# Reshaping a minibinder against a LAGLIDADG homing endonuclease protein

The target is a bacterial homing endonuclease LAGLIDADG domain-containing protein.

Target sequence: MAIIRNAETIEAAKTLLRSYYERNGCIRFRQDQPEKGRLGGVELRFIVGNMNERREVSNALKVLSIPHGRVYRKQPTRRQWVVPLYTRVNIVRLLQLVQPENHENLLQRIQEIIKRKSKSESKLLDQN

Starting binder: DTVYYDPDDNWYYVYVEYEGKTYKALKFNGKYDDGEPDDVYSYYPYDYDDDDVDDDVMDAVADIADEIFNQ

Every structure and binding outcome here comes from computation, not experiment.

## Step 1

In the starting binder, our first parent, Tyr5 grazes target Arg38, and Lys31 pairs backbones with target Gln31. If we change tyrosine 5 to histidine and lysine 31 to arginine, does the binder hold on as well?

Result: No, its predicted hold is far weaker. The variant cannot be placed reliably, so contacts offer no explanation.

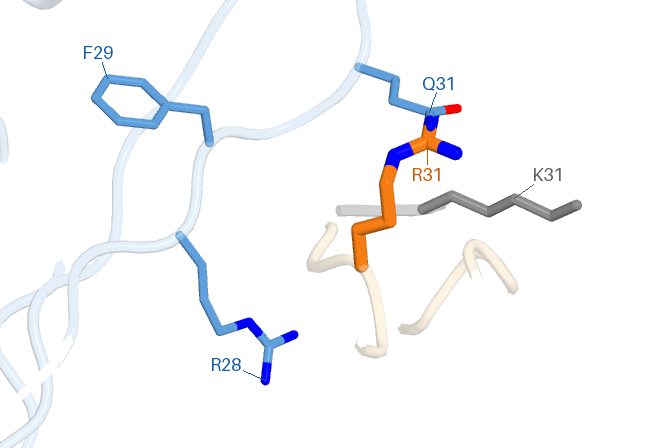
Lysine 31 to arginine, overlaid on the parent's pose, with the old side chain gray, the new orange, and target Arg28, Phe29 and Gln31 blue. In every panel, a dashed line is a polar contact in that particular model; the text counts only contacts that most of the models share.

## Step 2

Binder Asp9 hydrogen-bonds with target Arg30 and Arg88, Tyr12 engages target Arg38, and Asp51 has no lasting partner. Does changing aspartate 9 to leucine, tyrosine 12 to arginine and aspartate 51 to glutamate improve binding?

Result: No, predicted binding worsens. The pose is uncertain, though the new arginine might repel target Arg38.

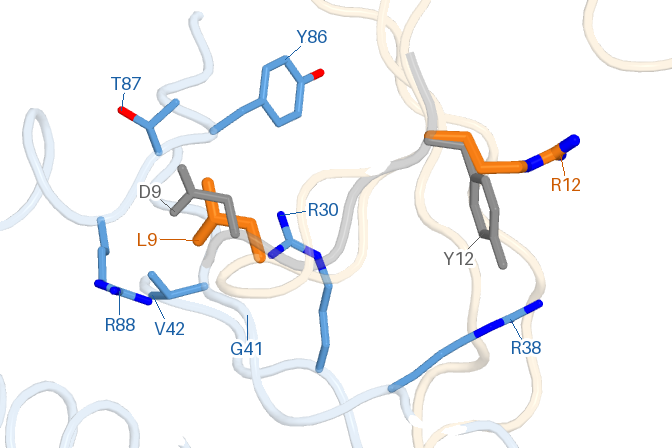
Aspartate 9 to leucine and tyrosine 12 to arginine, overlaid on the parent's pose near target Arg30, Arg38 and Arg88.

## Step 3

Binder Asp9 also rests against target Thr87, while Lys31 meets target Gln31. Does changing aspartate 9 to asparagine and lysine 31 to glutamine enhance binding?

Result: No, computed binding falls sharply. No dependable pose emerges, and this step alone cannot assign the blame.

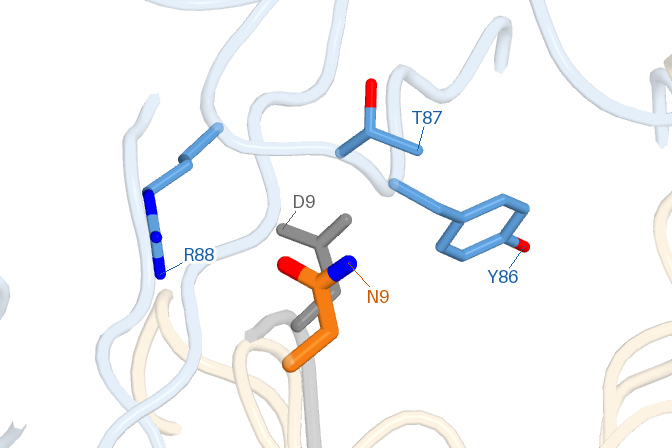
Aspartate 9 to asparagine, overlaid on the parent's pose near target Tyr86, Thr87 and Arg88.

## Step 4

Binder Asn10 hydrogen-bonds to target Gly40's backbone; binder Tyr32 lies against target Arg28 and Arg30 and bonds to Glu43. Would changing asparagine 10 to glutamine and tyrosine 32 to tryptophan be preferable to keeping the parent?

Result: No, the parent is predicted to bind better. The new contacts are uncertain, but tryptophan is bulkier and lacks tyrosine's hydroxyl, which may matter at this polar site.

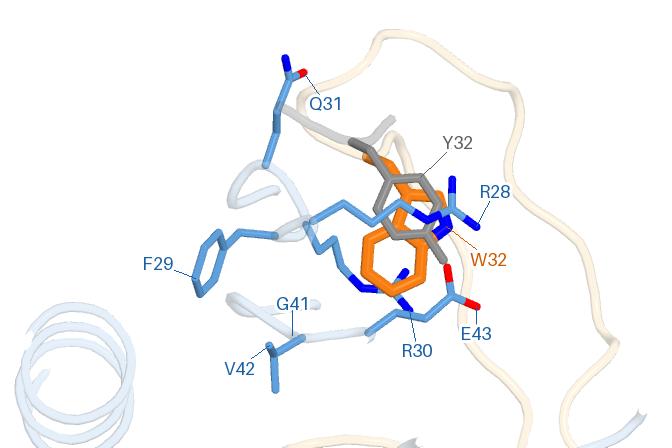
Tyrosine 32 to tryptophan near target Arg28, Arg30 and Glu43.

## Step 5

Binder Tyr5 and Tyr12 both reach target Arg38. For tighter binding, is it worth synthesizing a variant changing tyrosine 5 to tryptophan and tyrosine 12 to lysine?

Result: No, it is expected to bind far worse. Its placement is unresolved, so repulsion between the lysine and target Arg38 remains a guess.

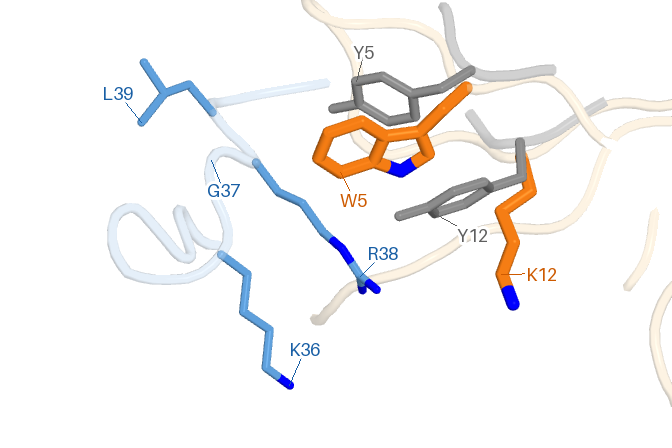
Tyrosine 5 to tryptophan and tyrosine 12 to lysine, overlaid on the parent's pose near target Lys36 and Arg38.

## Step 6

Binder Asp33 pairs backbones with target Phe29 and forms a salt bridge with Arg109. Binder Asp59 bridges to target Arg70, while Asp51 is free. After changing aspartate 33 to proline, aspartate 51 to valine and aspartate 59 to phenylalanine, does the binder hold on as well?

Result: No, its modelled hold is much weaker, with no trustworthy pose. Removing acids plausibly costs salt bridges, and proline cannot donate a backbone hydrogen bond.

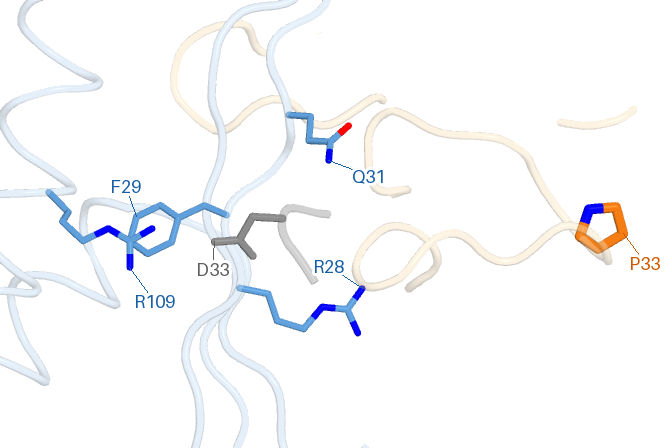
Aspartate 33 to proline, overlaid on the parent's pose near target Phe29 and Arg109.

## Step 7

Binder Asn10 bonds to target Gly40, and Ala62, on the binder's helix, has no regular partner. Does changing asparagine 10 to aspartate and alanine 62 to glutamate improve binding?

Result: Yes, predicted binding improves, and this becomes the parent. Asp10 forms salt bridges with target Arg30 and Arg38, and Glu62 with target Arg70, although binder Asp33 loses a hydrogen bond to target Phe29. Complementary charge probably helps, but neither change can claim sole credit.

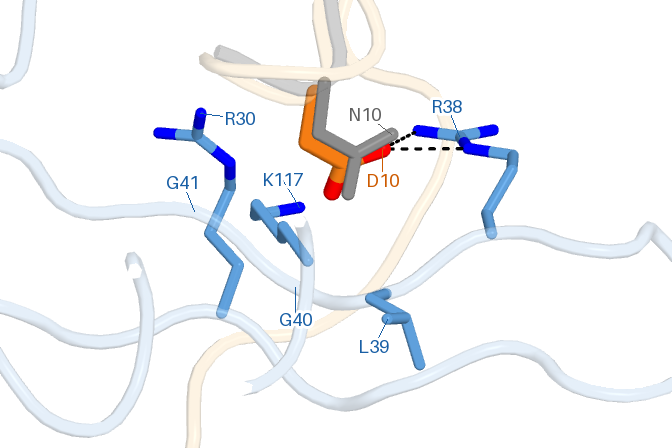
Asparagine 10 to aspartate near target Arg30, Arg38 and Gly40.

## Step 8

Binder Tyr12 now leans on target Arg38, Glu36 bridges to target Arg28, and Asp51 touches target Lys62. Does changing tyrosine 12 to lysine, glutamate 36 to glutamine and aspartate 51 to glutamate enhance binding?

Result: No, predicted binding drops steeply. The pose is unreliable, but adding a base and removing an acid seems ill suited to these arginines.

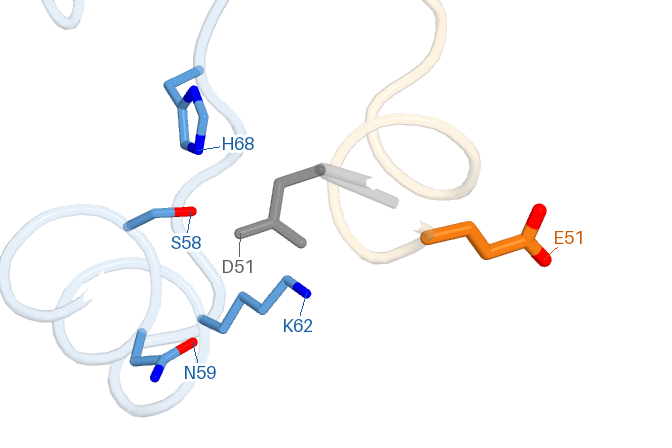
Aspartate 51 to glutamate, overlaid on the parent's pose near target Ser58 and Lys62.

## Step 9

Binder Tyr5 rests against target Arg38, while Asp10 bridges to that arginine and target Arg30. Would we prefer a variant changing tyrosine 5 to phenylalanine and aspartate 10 to leucine?

Result: No, the parent is computed to bind far better. No clear pose emerges. Leucine cannot form salt bridges, a likely cost, though the missing tyrosine hydroxyl could contribute.

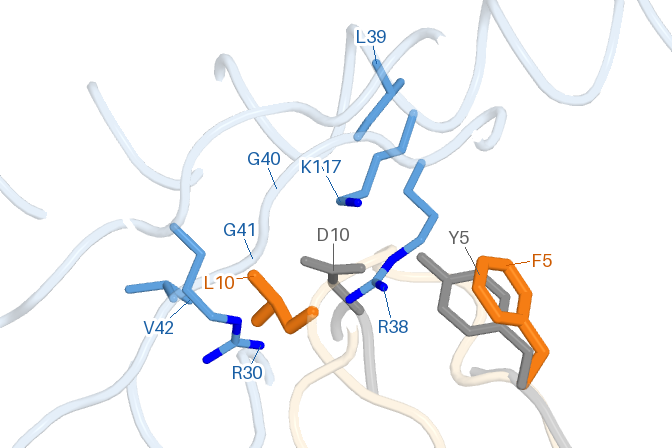
Aspartate 10 to leucine and tyrosine 5 to phenylalanine, overlaid on the parent's pose near target Arg30 and Arg38.

## Step 10

Binder Trp11 lies against target Arg30 and Tyr86, bonding to the latter's backbone. Binder Ser42 only brushes target Gly69, Arg70 and Tyr86. Is a variant changing tryptophan 11 to tyrosine and serine 42 to leucine worth synthesizing?

Result: Yes, probably: it is predicted to bind better and becomes the parent. Tyr11 makes only light contact, but Leu42 nestles against target Arg70 and pairs backbones with it. Binder Asp10 also gains target Gly41, and Phe28 gains target Tyr86. Together, the smaller ring and larger aliphatic side chain may seat the binder more snugly.

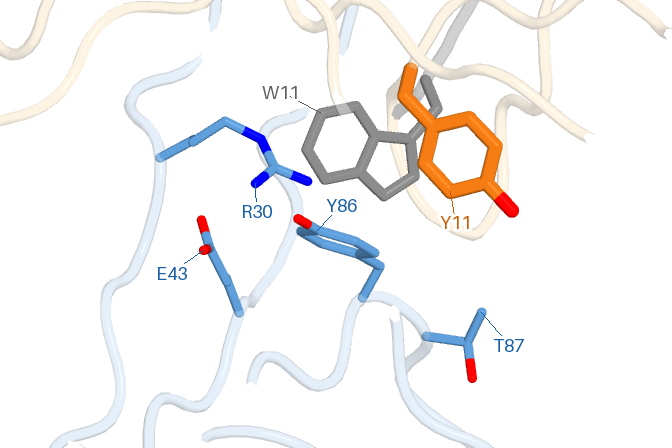
Tryptophan 11 to tyrosine near target Arg30, Tyr86 and Thr87.

## Step 11

Binder Leu26 touches target Tyr86, and Glu62 bridges to target Arg70. Binder Tyr44 covers target Gly69 and Arg70 and bonds to Val71's backbone. Does the hold survive changing leucine 26 to glutamine, tyrosine 44 to histidine and glutamate 62 to alanine?

Result: No, it is predicted to weaken greatly. Gln26 scarcely reaches target Tyr86, His44 and Ala62 disengage, and binder Asp55 loses its bridge to target Arg70. Lost packing and charge pairing may both contribute.

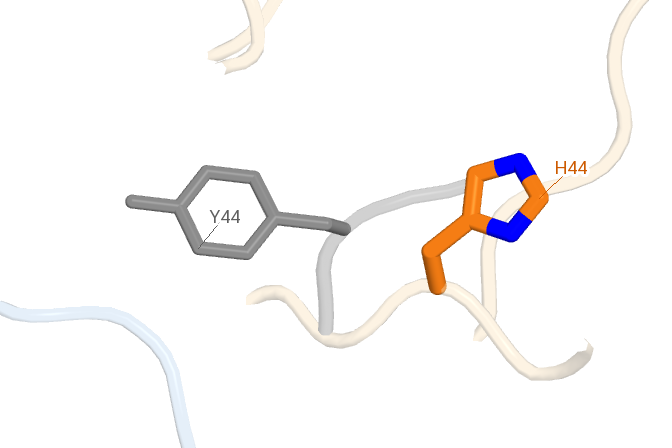
Tyrosine 44 to histidine, with the parent overlaid on the variant's pose and no target residue near enough to draw.

## Step 12

Binder Pro7 bonds through its backbone to target Lys117; binder Asp9 meets target Arg30, Thr87 and Arg88. Does changing proline 7 to methionine and aspartate 9 to asparagine improve binding?

Result: No, the prediction is roughly neutral, so the parent stays. Both replacements preserve the old contacts, suggesting that the hydrogen bonds at position 9 need no charge.

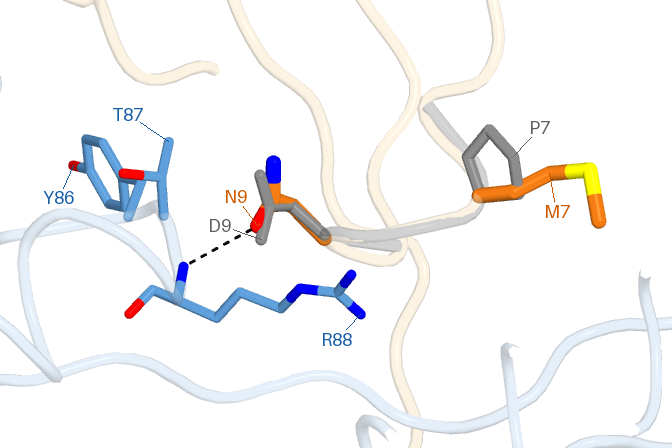
Aspartate 9 to asparagine and proline 7 to methionine, with target Tyr86, Thr87 and Arg88.

## Step 13

Binder Asp10 bridges target Arg30 and Arg38, and Tyr48 leans on target Lys62. Does changing aspartate 10 to serine and tyrosine 48 to methionine enhance binding?

Result: No, modelled binding is greatly reduced. Ser10 hydrogen-bonds to target Leu39, Gly40 and Lys117 but loses the salt bridges, while Met48 finds no lasting partner. Neutral hydrogen bonds may be poor substitutes for charge here.

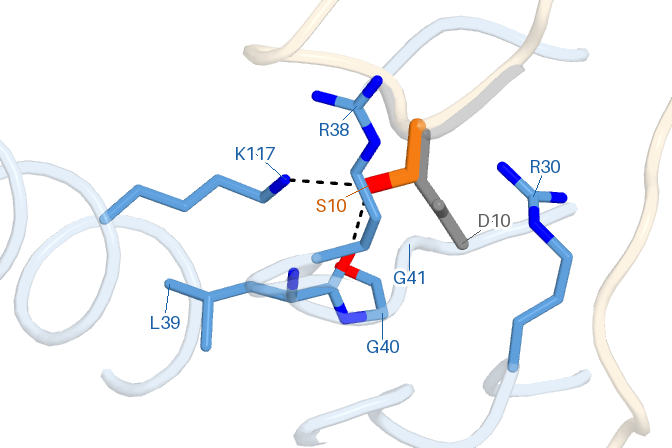
Aspartate 10 to serine near target Arg30, Arg38, Gly40 and Lys117.

## Step 14

Binder Asp9 still meets target Arg30, Thr87 and Arg88, and Lys31 lies along target Gln31 and Gln33. Would a variant changing aspartate 9 to asparagine and lysine 31 to tyrosine be preferred?

Result: No, predicted binding strongly favors the parent. Asn9 keeps its contacts, whereas Tyr31 retains only the backbone pairing. Since Asn9 is tolerated in step 12, suspicion falls on position 31.

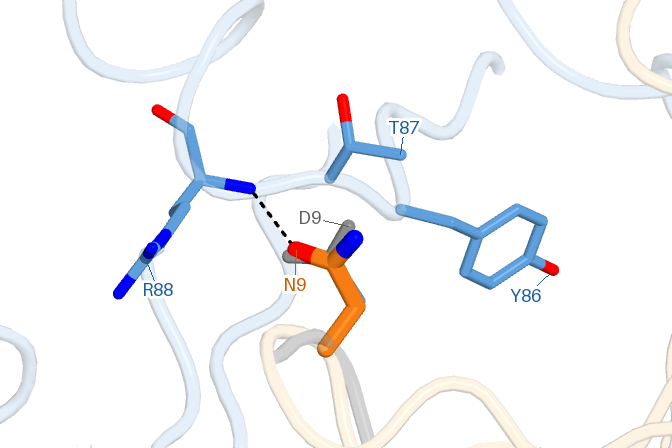
Aspartate 9 to asparagine near target Tyr86, Thr87 and Arg88.

## Step 15

Binder Pro7, Asp9 and Tyr48 contact target Lys117, Arg88 and Lys62, respectively. Is it worth synthesizing a variant changing proline 7 to methionine, aspartate 9 to asparagine and tyrosine 48 to valine?

Result: Yes, probably: computed binding improves, and this becomes the parent. Met7 and Asn9 keep the old contacts, while Val48 has no stable partner. Only valine distinguishes this variant from step 12, so it makes the difference in this background, although the contacts do not show why.

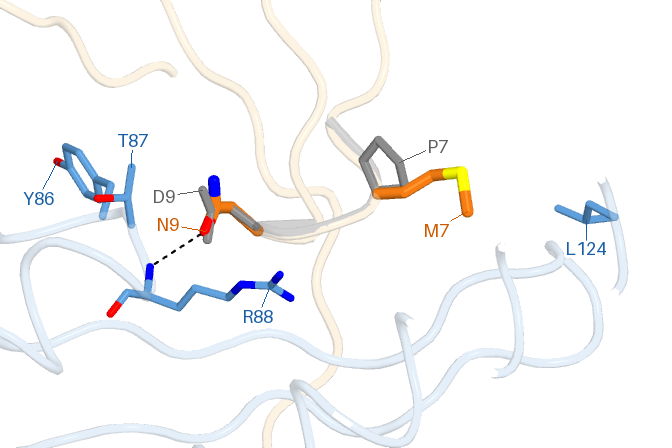
Aspartate 9 to asparagine and proline 7 to methionine, with target Thr87, Arg88 and Leu124.

## Step 16

Binder Lys31 lies along target Gln31 and Gln33, Asp51 now bridges to target Arg55, and Asp52 is unengaged. After changing lysine 31 to tyrosine, aspartate 51 to glycine and aspartate 52 to glutamate, does the binder hold on as well?

Result: No, its predicted hold is far weaker. Tyr31 misses target Gln33, Gly51 loses the bridge, and Glu52 adds no contact. Either loss could matter.

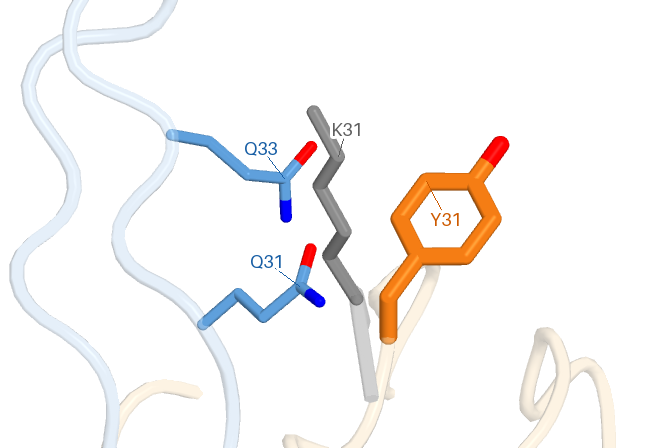
Lysine 31 to tyrosine near target Gln31 and Gln33.

## Step 17

In the parent, Asp51 still bridges to target Arg55 and Asp52 remains free. Does changing just aspartate 51 to glycine and aspartate 52 to glutamate improve binding?

Result: No, predicted binding worsens. Glu52 merely skims target Met1, probably too little to offset the lost bridge. The decline is smaller than in step 16, suggesting that Tyr31 carries its own penalty.

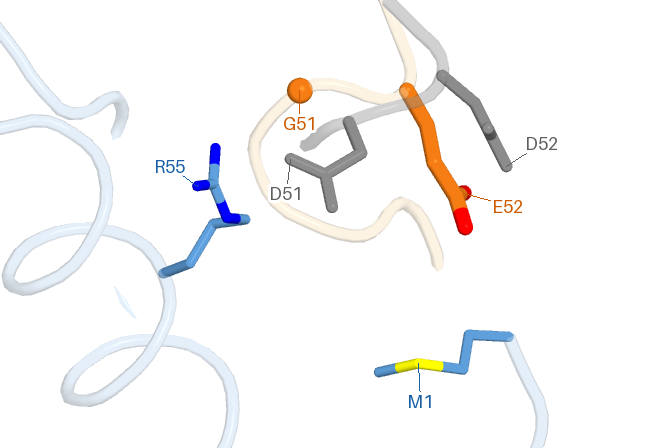
Aspartate 51 to glycine and aspartate 52 to glutamate near target Met1 and Arg55.

## What does this target want?

The best design comes from step 15 and is predicted to bind far better than the start. It carries Asp10 and Glu62 from step 7, Tyr11 and Leu42 from step 10, and finally Met7, Asn9 and Val48.

Final binder: DTVYYDMDNDYYYVYVEYEGKTYKALKFNGKYDDGEPDDVYLYYPYDVDDDDVDDDVMDAVEDIADEIFNQ

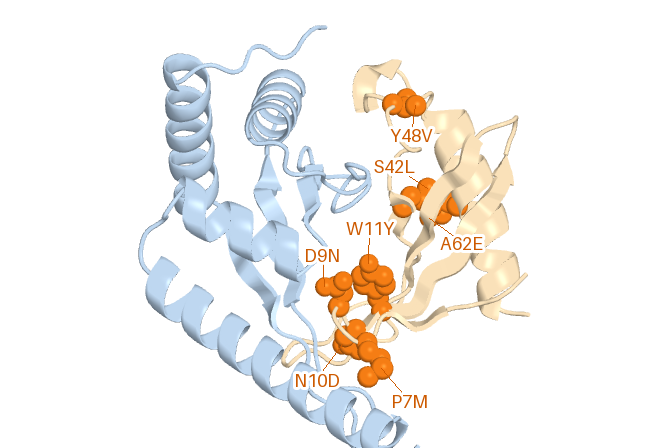
The final complex, with the target pale blue, the binder pale orange, and side chains that differ from the start as orange spheres.

The predictions favor acids facing the target's basic residues. Binder Asp10 joins target Arg30 and Arg38; Asp34 and Glu36 meet target Arg28; Asp49 and Asp50 meet target Lys62; Asp51 reaches target Arg55; and Asp55, Asp59 and Glu62 surround target Arg70.

They also favor aromatic and aliphatic packing: binder Tyr5 and Tyr12 against target Arg38, Tyr32 against target Arg28 and Arg30, Leu26 and Phe28 against target Tyr86, and Leu42 and Tyr44 against target Arg70. Binder position 9 accepts aspartate or asparagine, position 31 fares best with lysine, and position 48 does better with valine than tyrosine in the background tested.

Because the changes come in groups, most single-position lessons remain inferences. Still, the predictions argue against neutralizing binder Asp10, putting a positive charge at position 12, replacing Lys31, or removing acids that already form salt bridges.